Client: The target is a DUF2630 family protein from Phyllobacteriaceae.

Target sequence: MAYDDQITKRLAAIHSRLDQIAKEEAHPNLLGGEASRRVYDTQRDLLIAETEELLDRWERLRDAHQTPEAN

Starting nanobody sequence: QVQLQESGGGLVQAGGSLRLSCAASGFDFRTYKMGWYRQAPGKEREFVAAIKPRGGTNYADSVKGRFTISRDNAKNTVYLQMNSLKPEDTAVYYCAALVFHGGRFGDYWGQGTQVTVSS

Co-folded model of the target and the binder:
Amino acid sequence: MAYDDQITKRLAAIHSRLDQIAKEEAHPNLLGGEASRRVYDTQRDLLIAETEELLDRWERLRDAHQTPEAN
Amino acid sequence: QVQLQESGGGLVQAGGSLRLSCAASGFDFRTYKMGWYRQAPGKEREFVAAIKPRGGTNYADSVKGRFTISRDNAKNTVYLQMNSLKPEDTAVYYCAALVFHGGRFGDYWGQGTQVTVSS
Repeated sequence: MAYDDQITKRLAAIHSRLDQIAKEEAHPNLLGGEASRRVYDTQRDLLIAETEELLDRWERLRDAHQTPEAN
Repeated sequence: QVQLQESGGGLVQAGGSLRLSCAASGFDFRTYKMGWYRQAPGKEREFVAAIKPRGGTNYADSVKGRFTISRDNAKNTVYLQMNSLKPEDTAVYYCAALVFHGGRFGDYWGQGTQVTVSS
């Protein structure tokens, strides 16, 4: 069982958004290629920063709560 | 499938240098913190260094100033540059990461690479 369902749910959403950004980059059918690249880079940087914080928080919760999942 | 594979270990004289590599696959490498750990015979595995996706680093006190962790997101590879090696650095070195994959967290480890520092 996950230690914090909110953390895992948010990480799943972040991964989904990162996948969508990669898909949108592969199909560059919008005007302003450089402007689109900067938008995607900004969105990606924000999502990575949030991932860092969520992983740090999950590690702290895991270390404080050492419940075996099996046995 | 998440996989981590270390390389670059070997025998080196005290004061020498080695560079370890860890090739990662099966997950979005650029979004995860990567770490190095080591284990000498008869001792517990200990933290050596970690690098965050955006480049922040953290080191064990015993290696600060001598070891440098870095990453290359284009190659899905994390490195450990080890300088001024001491016999006390002799250990199997492991690459590791906490990865969220398939809706769950997992701690993943490589098989390790031996570093031996002769006096």

Consultant: All the structures and binding outcomes here are computed predictions, not measurements.

Client: What does K to N at position 52 of the binder do?

Consultant: Predicted affinity is about the same, so the starting sequence remains the working design. This CDR2 substitution trades a long, positive side chain for a short, neutral amide. Neither version has a reliable placement on the target, so there are no contacts to compare.

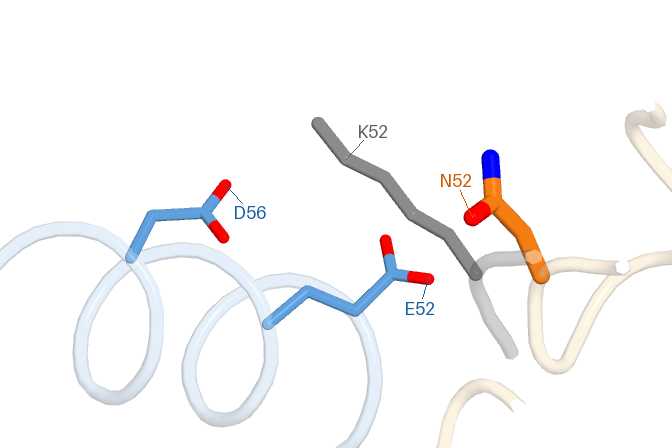
K to N at binder position 52, with the old side chain gray, the new one orange, and target E52 and D56 blue. Each close-up shows one of several predicted models, with close polar atoms joined by dashes; the text follows the consensus of the predictions, so the two can differ.

Client: How about D to L at position 28 with P to W at position 53?

Consultant: The mutant scores level with the working design and is set aside. It adds hydrophobic surface to CDR1 and CDR2, but how the binder sits on the target remains uncertain.

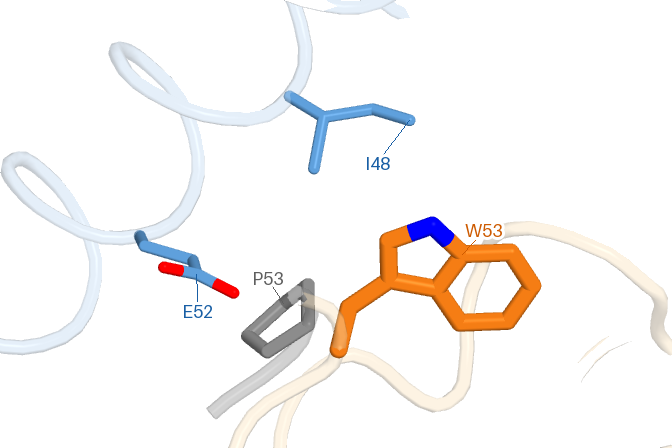
P to W at binder position 53, with target I48 and E52.

Client: And R to Y at position 54 with F to R at position 105?

Consultant: The predicted effect is negative. CDR2 loses a positive charge, while CDR3 gains one in place of a hydrophobic ring. Without a dependable structure before or after, I cannot assign the loss to either substitution.

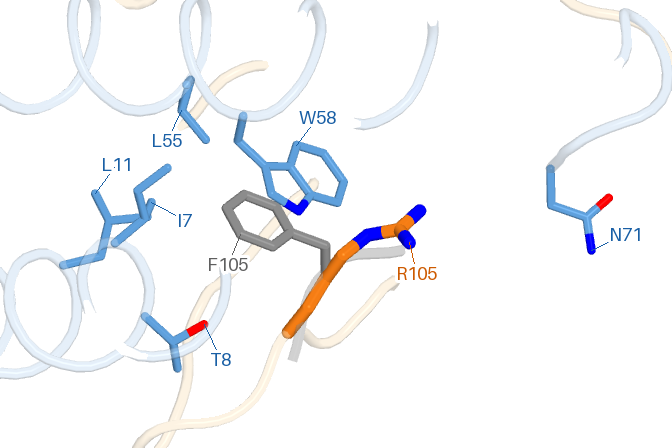
F to R at binder position 105, with target T8, L11, L55 and W58.

Client: What happens with Y to T at position 32 and P to Y at position 53?

Consultant: Predicted affinity is essentially unchanged, and neither is kept. Unlike the working design, this mutant has contacts to describe. In CDR1, T32 grazes target L55. In CDR2, Y53 rests against target I48 and makes a backbone hydrogen bond with target E52. These contacts bring no net advantage.

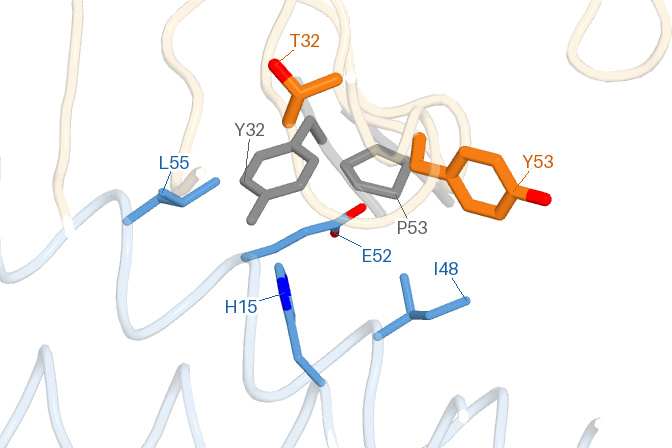
Y to T at binder position 32 and P to Y at position 53, with target H15, I48, E52 and L55.

Client: What about R to E at position 30?

Consultant: The predicted effect is neutral, so R30 stays. Reversing this CDR1 charge leaves the binder's placement unresolved, which suggests that the positive charge is not the sole obstacle.

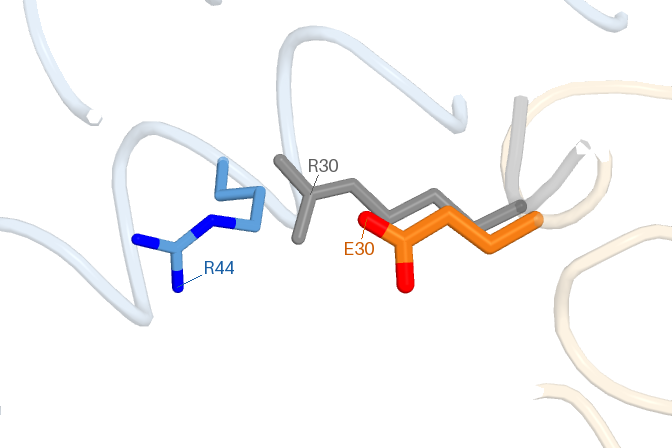
R to E at binder position 30, with target R44.

Client: And R to F at position 30?

Consultant: This mutant scores about even with the working design, which stays as it is. The new ring lies against target I48. That is a reasonable hydrophobic pairing, but it is not enough by itself to raise predicted affinity.

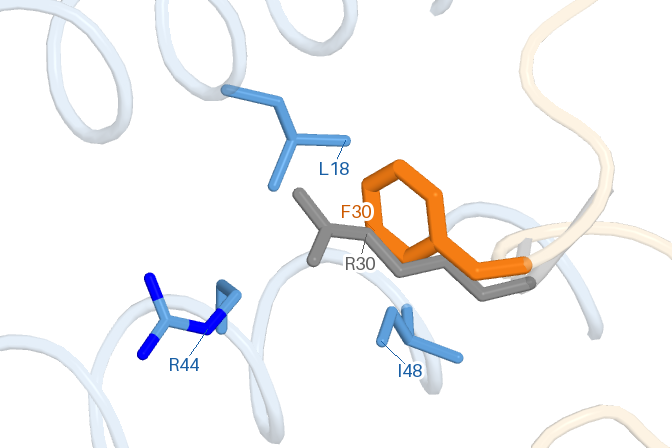
R to F at binder position 30, with target L18, R44 and I48.

Client: How does K to R at position 33 fare with P to S at position 53?

Consultant: There is no real change in predicted affinity, and the pair is dropped. In CDR1, R33 forms salt bridges with target E52, D56 and E59, hydrogen bonds to the backbone of E52, and leans on target L55. Binder S53 also meets E52, through packing and hydrogen bonds. Arginine suits this acidic patch, but the cost of stripping water from polar groups may offset the benefit.

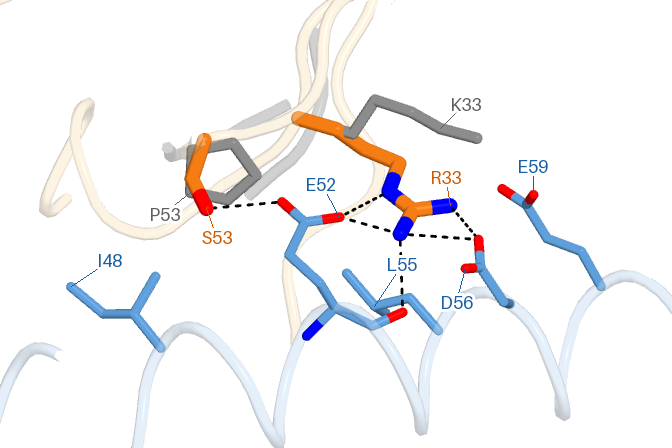
K to R at binder position 33 and P to S at position 53, with target E52, L55, D56 and E59.

Client: What does R to Q at position 30 give?

Consultant: It scores on a par with the working design and is not adopted. Glutamine removes the charge while staying polar and, like glutamate, leaves the binder without a well-defined position.

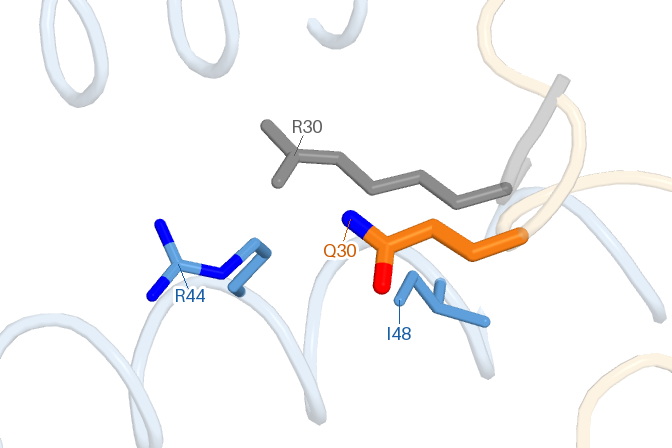
R to Q at binder position 30, with target R44 and I48.

Client: How about P to K at position 53 with R to Y at position 54?

Consultant: Predicted affinity is lower. No trustworthy contacts are available to explain this CDR2 result. Both mutants carrying Y54 fall below the working design, hinting that R54 is worth keeping, but each includes another substitution.

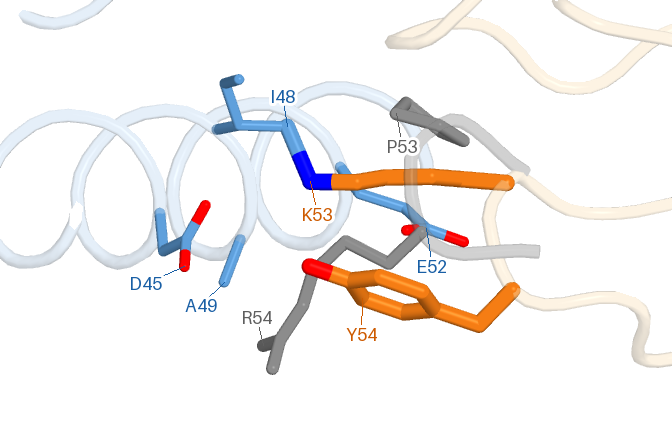
P to K at binder position 53 and R to Y at position 54, with target D45, I48, A49 and E52.

Client: And R to H at position 104?

Consultant: Predicted affinity holds about steady, so R104 remains. The histidine makes no lasting contact with the target, so this CDR3 position may contribute little to the interface.

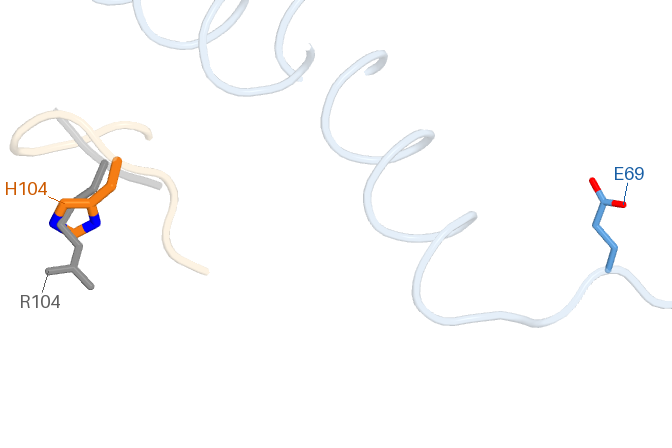
R to H at binder position 104, with target E69.

Client: What comes of Y to F at position 32 with K to T at position 33?

Consultant: That mutant scores below the working design. CDR1 loses a hydroxyl group and a positive charge together. Losing the charge could be unfavorable near the target's acidic patch, but the modelled complex is too uncertain to show a cause.

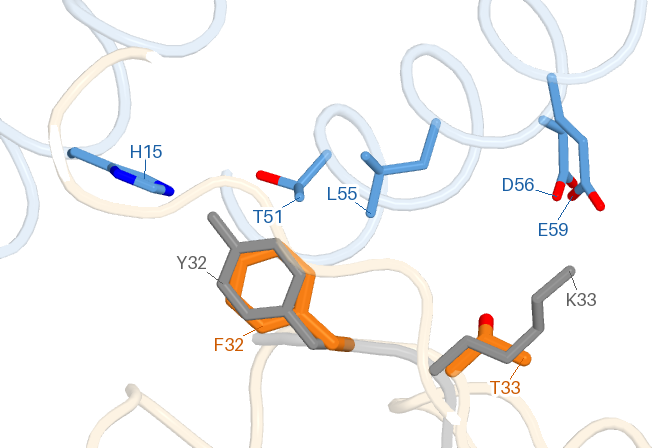
Y to F at binder position 32 and K to T at position 33, with target H15, L55, D56 and E59.

Client: What about K to H at position 52 with D to Y at position 107?

Consultant: The pair has no appreciable predicted effect and is left behind. Rings replace charged side chains in CDR2 and CDR3, and the binder still finds no convincing orientation.

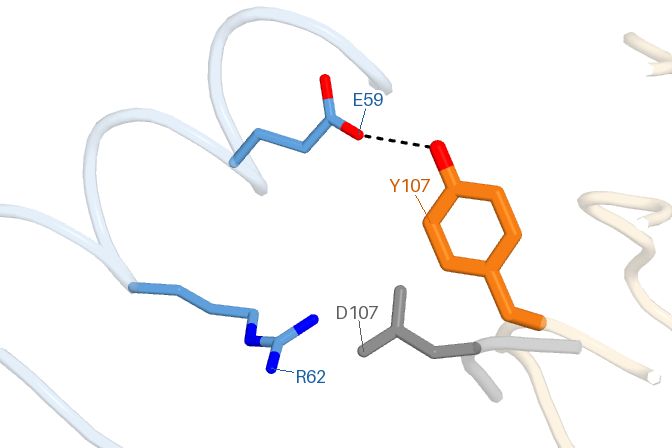
D to Y at binder position 107, with target E59 and R62.

Client: And D to L at position 28 with R to F at position 30?

Consultant: Predicted affinity is higher, and this mutant becomes the working design. Where the placement was uncertain, binder L28 now packs against target H15 and L18, and binder F30 against target L18 and I48. Hydrophobic side chains plausibly cover this largely nonpolar patch better than charged ones. F30 alone makes no difference, nor does L28 alongside W53, so the benefit may depend on having both.

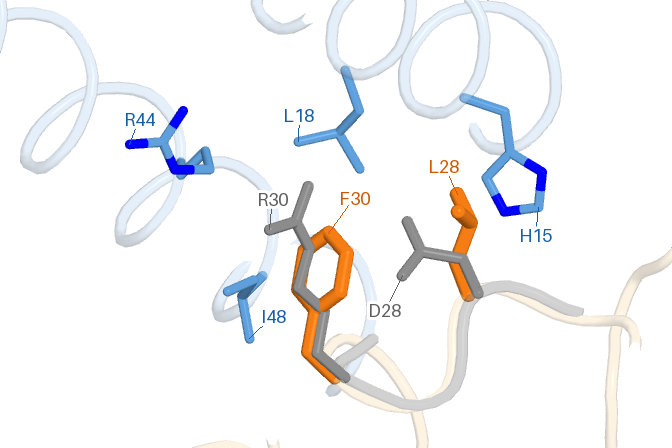
D to L at binder position 28 and R to F at position 30, with target H15, L18, R44 and I48.

Client: How does T to Y at position 31 do with K to N at position 33?

Consultant: The predicted effect is negative, so both are rejected. In the working design, T31 brushes target L18, I48 and T51, and K33 forms a salt bridge with target E59. The mutant can no longer be placed with confidence. Crowding by tyrosine, loss of the charge, or both could be responsible.

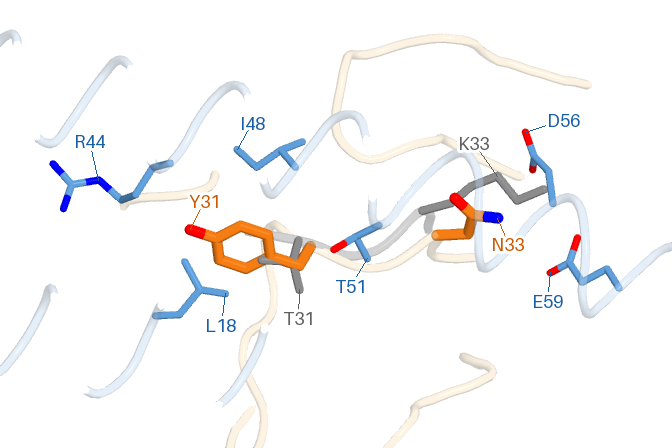
T to Y at binder position 31 and K to N at position 33, with target L18, I48, T51 and E59.

Client: What does F to I at position 105 do?

Consultant: It scores far above the working design and takes its place, retaining L28 and F30. Isoleucine touches the same target residues as phenylalanine: T8, L11, L55 and W58. Elsewhere, binder T31 gains packing with target I48, and binder L98 with target L55. Binder K33 loses its salt bridge to target E59, and binder R54 its packing with target A49.

My inference is that the smaller, branched side chain fits this hydrophobic surface better and lets the binder settle differently against the helices.

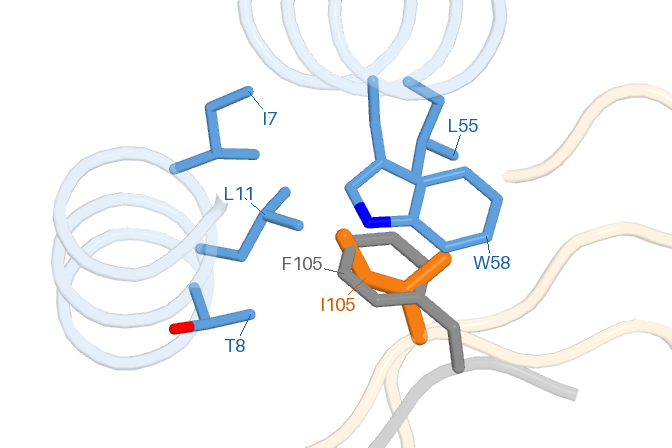
F to I at binder position 105, with target T8, L11, L55 and W58.

Client: How about Y to W at position 32 with P to Q at position 53?

Consultant: The predicted effect is positive, and both join the working design. Binder Y32 hydrogen bonds to target H15 and packs against H15 and L55, whereas W32 has no persistent target contact. Binder P53 touches target I48 and E52, while Q53 keeps only E52. Binder T31 also loses its packing with I48.

The gains lie nearby: binder K33 recovers its salt bridge with target E59, and binder K52 lies against target E52 and pairs with target D56. The loops may now present these lysines better, though neither substitution can be credited alone.

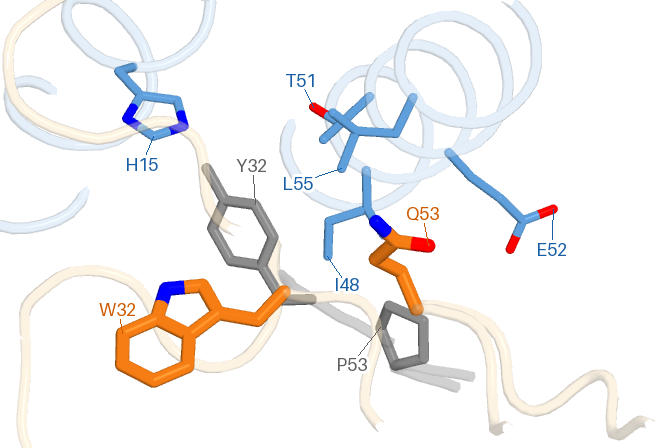
Y to W at binder position 32 and P to Q at position 53, with target H15, I48, E52 and L55.

Client: And L to W at position 98?

Consultant: Predicted affinity is lower, so L98 stays. This CDR3 leucine nestles against target L55, W58 and E59, while tryptophan only skims L55. The salt bridge between binder D107 and target R62 also disappears. The large ring probably cannot fit the leucine's space and disturbs the loop.

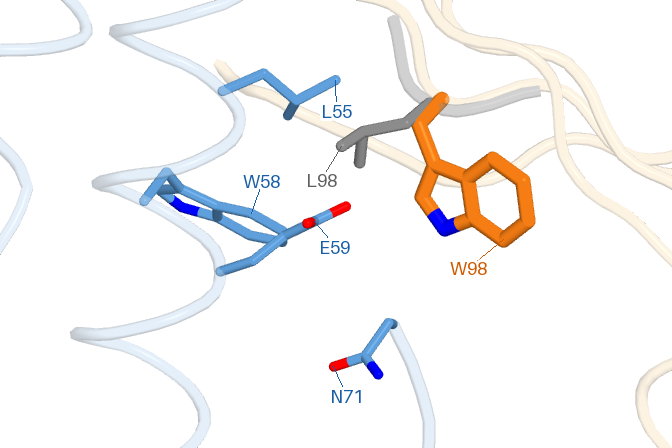
L to W at binder position 98, with target L55, W58 and E59.

Client: What happens with T to W at position 31 and F to T at position 100?

Consultant: This mutant scores far below the working design and is discarded. Binder T31 has only glancing contacts, whereas W31 packs against target L11, I14, H15, L18 and T51 and hydrogen bonds to T51. Binder Q53 adds a backbone hydrogen bond with target E52. In CDR3, however, F100 covers target T8, L11, A12 and H15, and T100 scarcely reaches L11.

Losing that aromatic cover is a likely cause, although W31 could also be harmful despite its contacts. The paired substitutions leave this open.

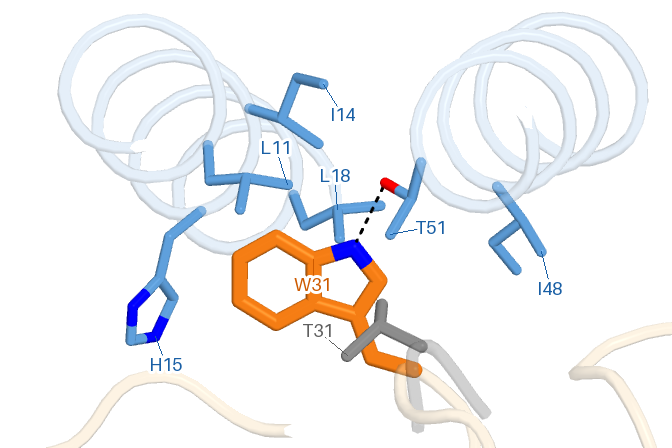
T to W at binder position 31, with target L11, I14, H15, L18 and T51.

Client: Which design is best overall?

Consultant: The one carrying L28, F30, W32, Q53 and I105. Its predicted affinity is far higher than that of the starting sequence, and its interface is modelled with confidence.

Its sequence is: QVQLQESGGGLVQAGGSLRLSCAASGFLFFTWKMGWYRQAPGKEREFVAAIKQRGGTNYADSVKGRFTISRDNAKNTVYLQMNSLKPEDTAVYYCAALVFHGGRIGDYWGQGTQVTVSS

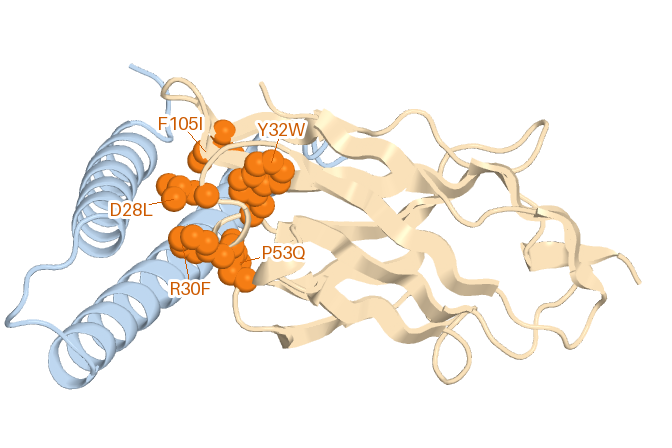
The whole final complex, with the target pale blue, the binder pale orange, and side chains that differ from the start as orange spheres.

Client: What does this target want from a binder?

Consultant: The predictions favor well-fitted hydrophobic side chains against its helices, with complementary charges alongside. In CDR1, they favor L28 and F30 together, covering target H15, L18 and I48, while binder F27 rests on target D19. In CDR3, they favor leucine at 98 against target L55 and W58, an aromatic ring at 100 over target T8, L11, A12 and H15, and isoleucine at 105 spanning target L11, L55 and W58. That isoleucine gives the clearest predicted gain from a single substitution.

On the polar side, the best model pairs binder K33 with target E59, binder K52 with target D56, and binder D107 with target R62. Binder Q53 and R54 lie against target E52, and binder W32 is favored in company with Q53 despite lacking a steady contact.

The predictions argue against bulkier rings in place of L98 or I105. Less certainly, since the evidence comes from paired substitutions, they discourage shrinking F100, putting a large aromatic at 31, replacing K33 with a short neutral residue, or placing tyrosine at 54. They favor side chains that fit their site, and added contacts alone do not ensure higher predicted affinity.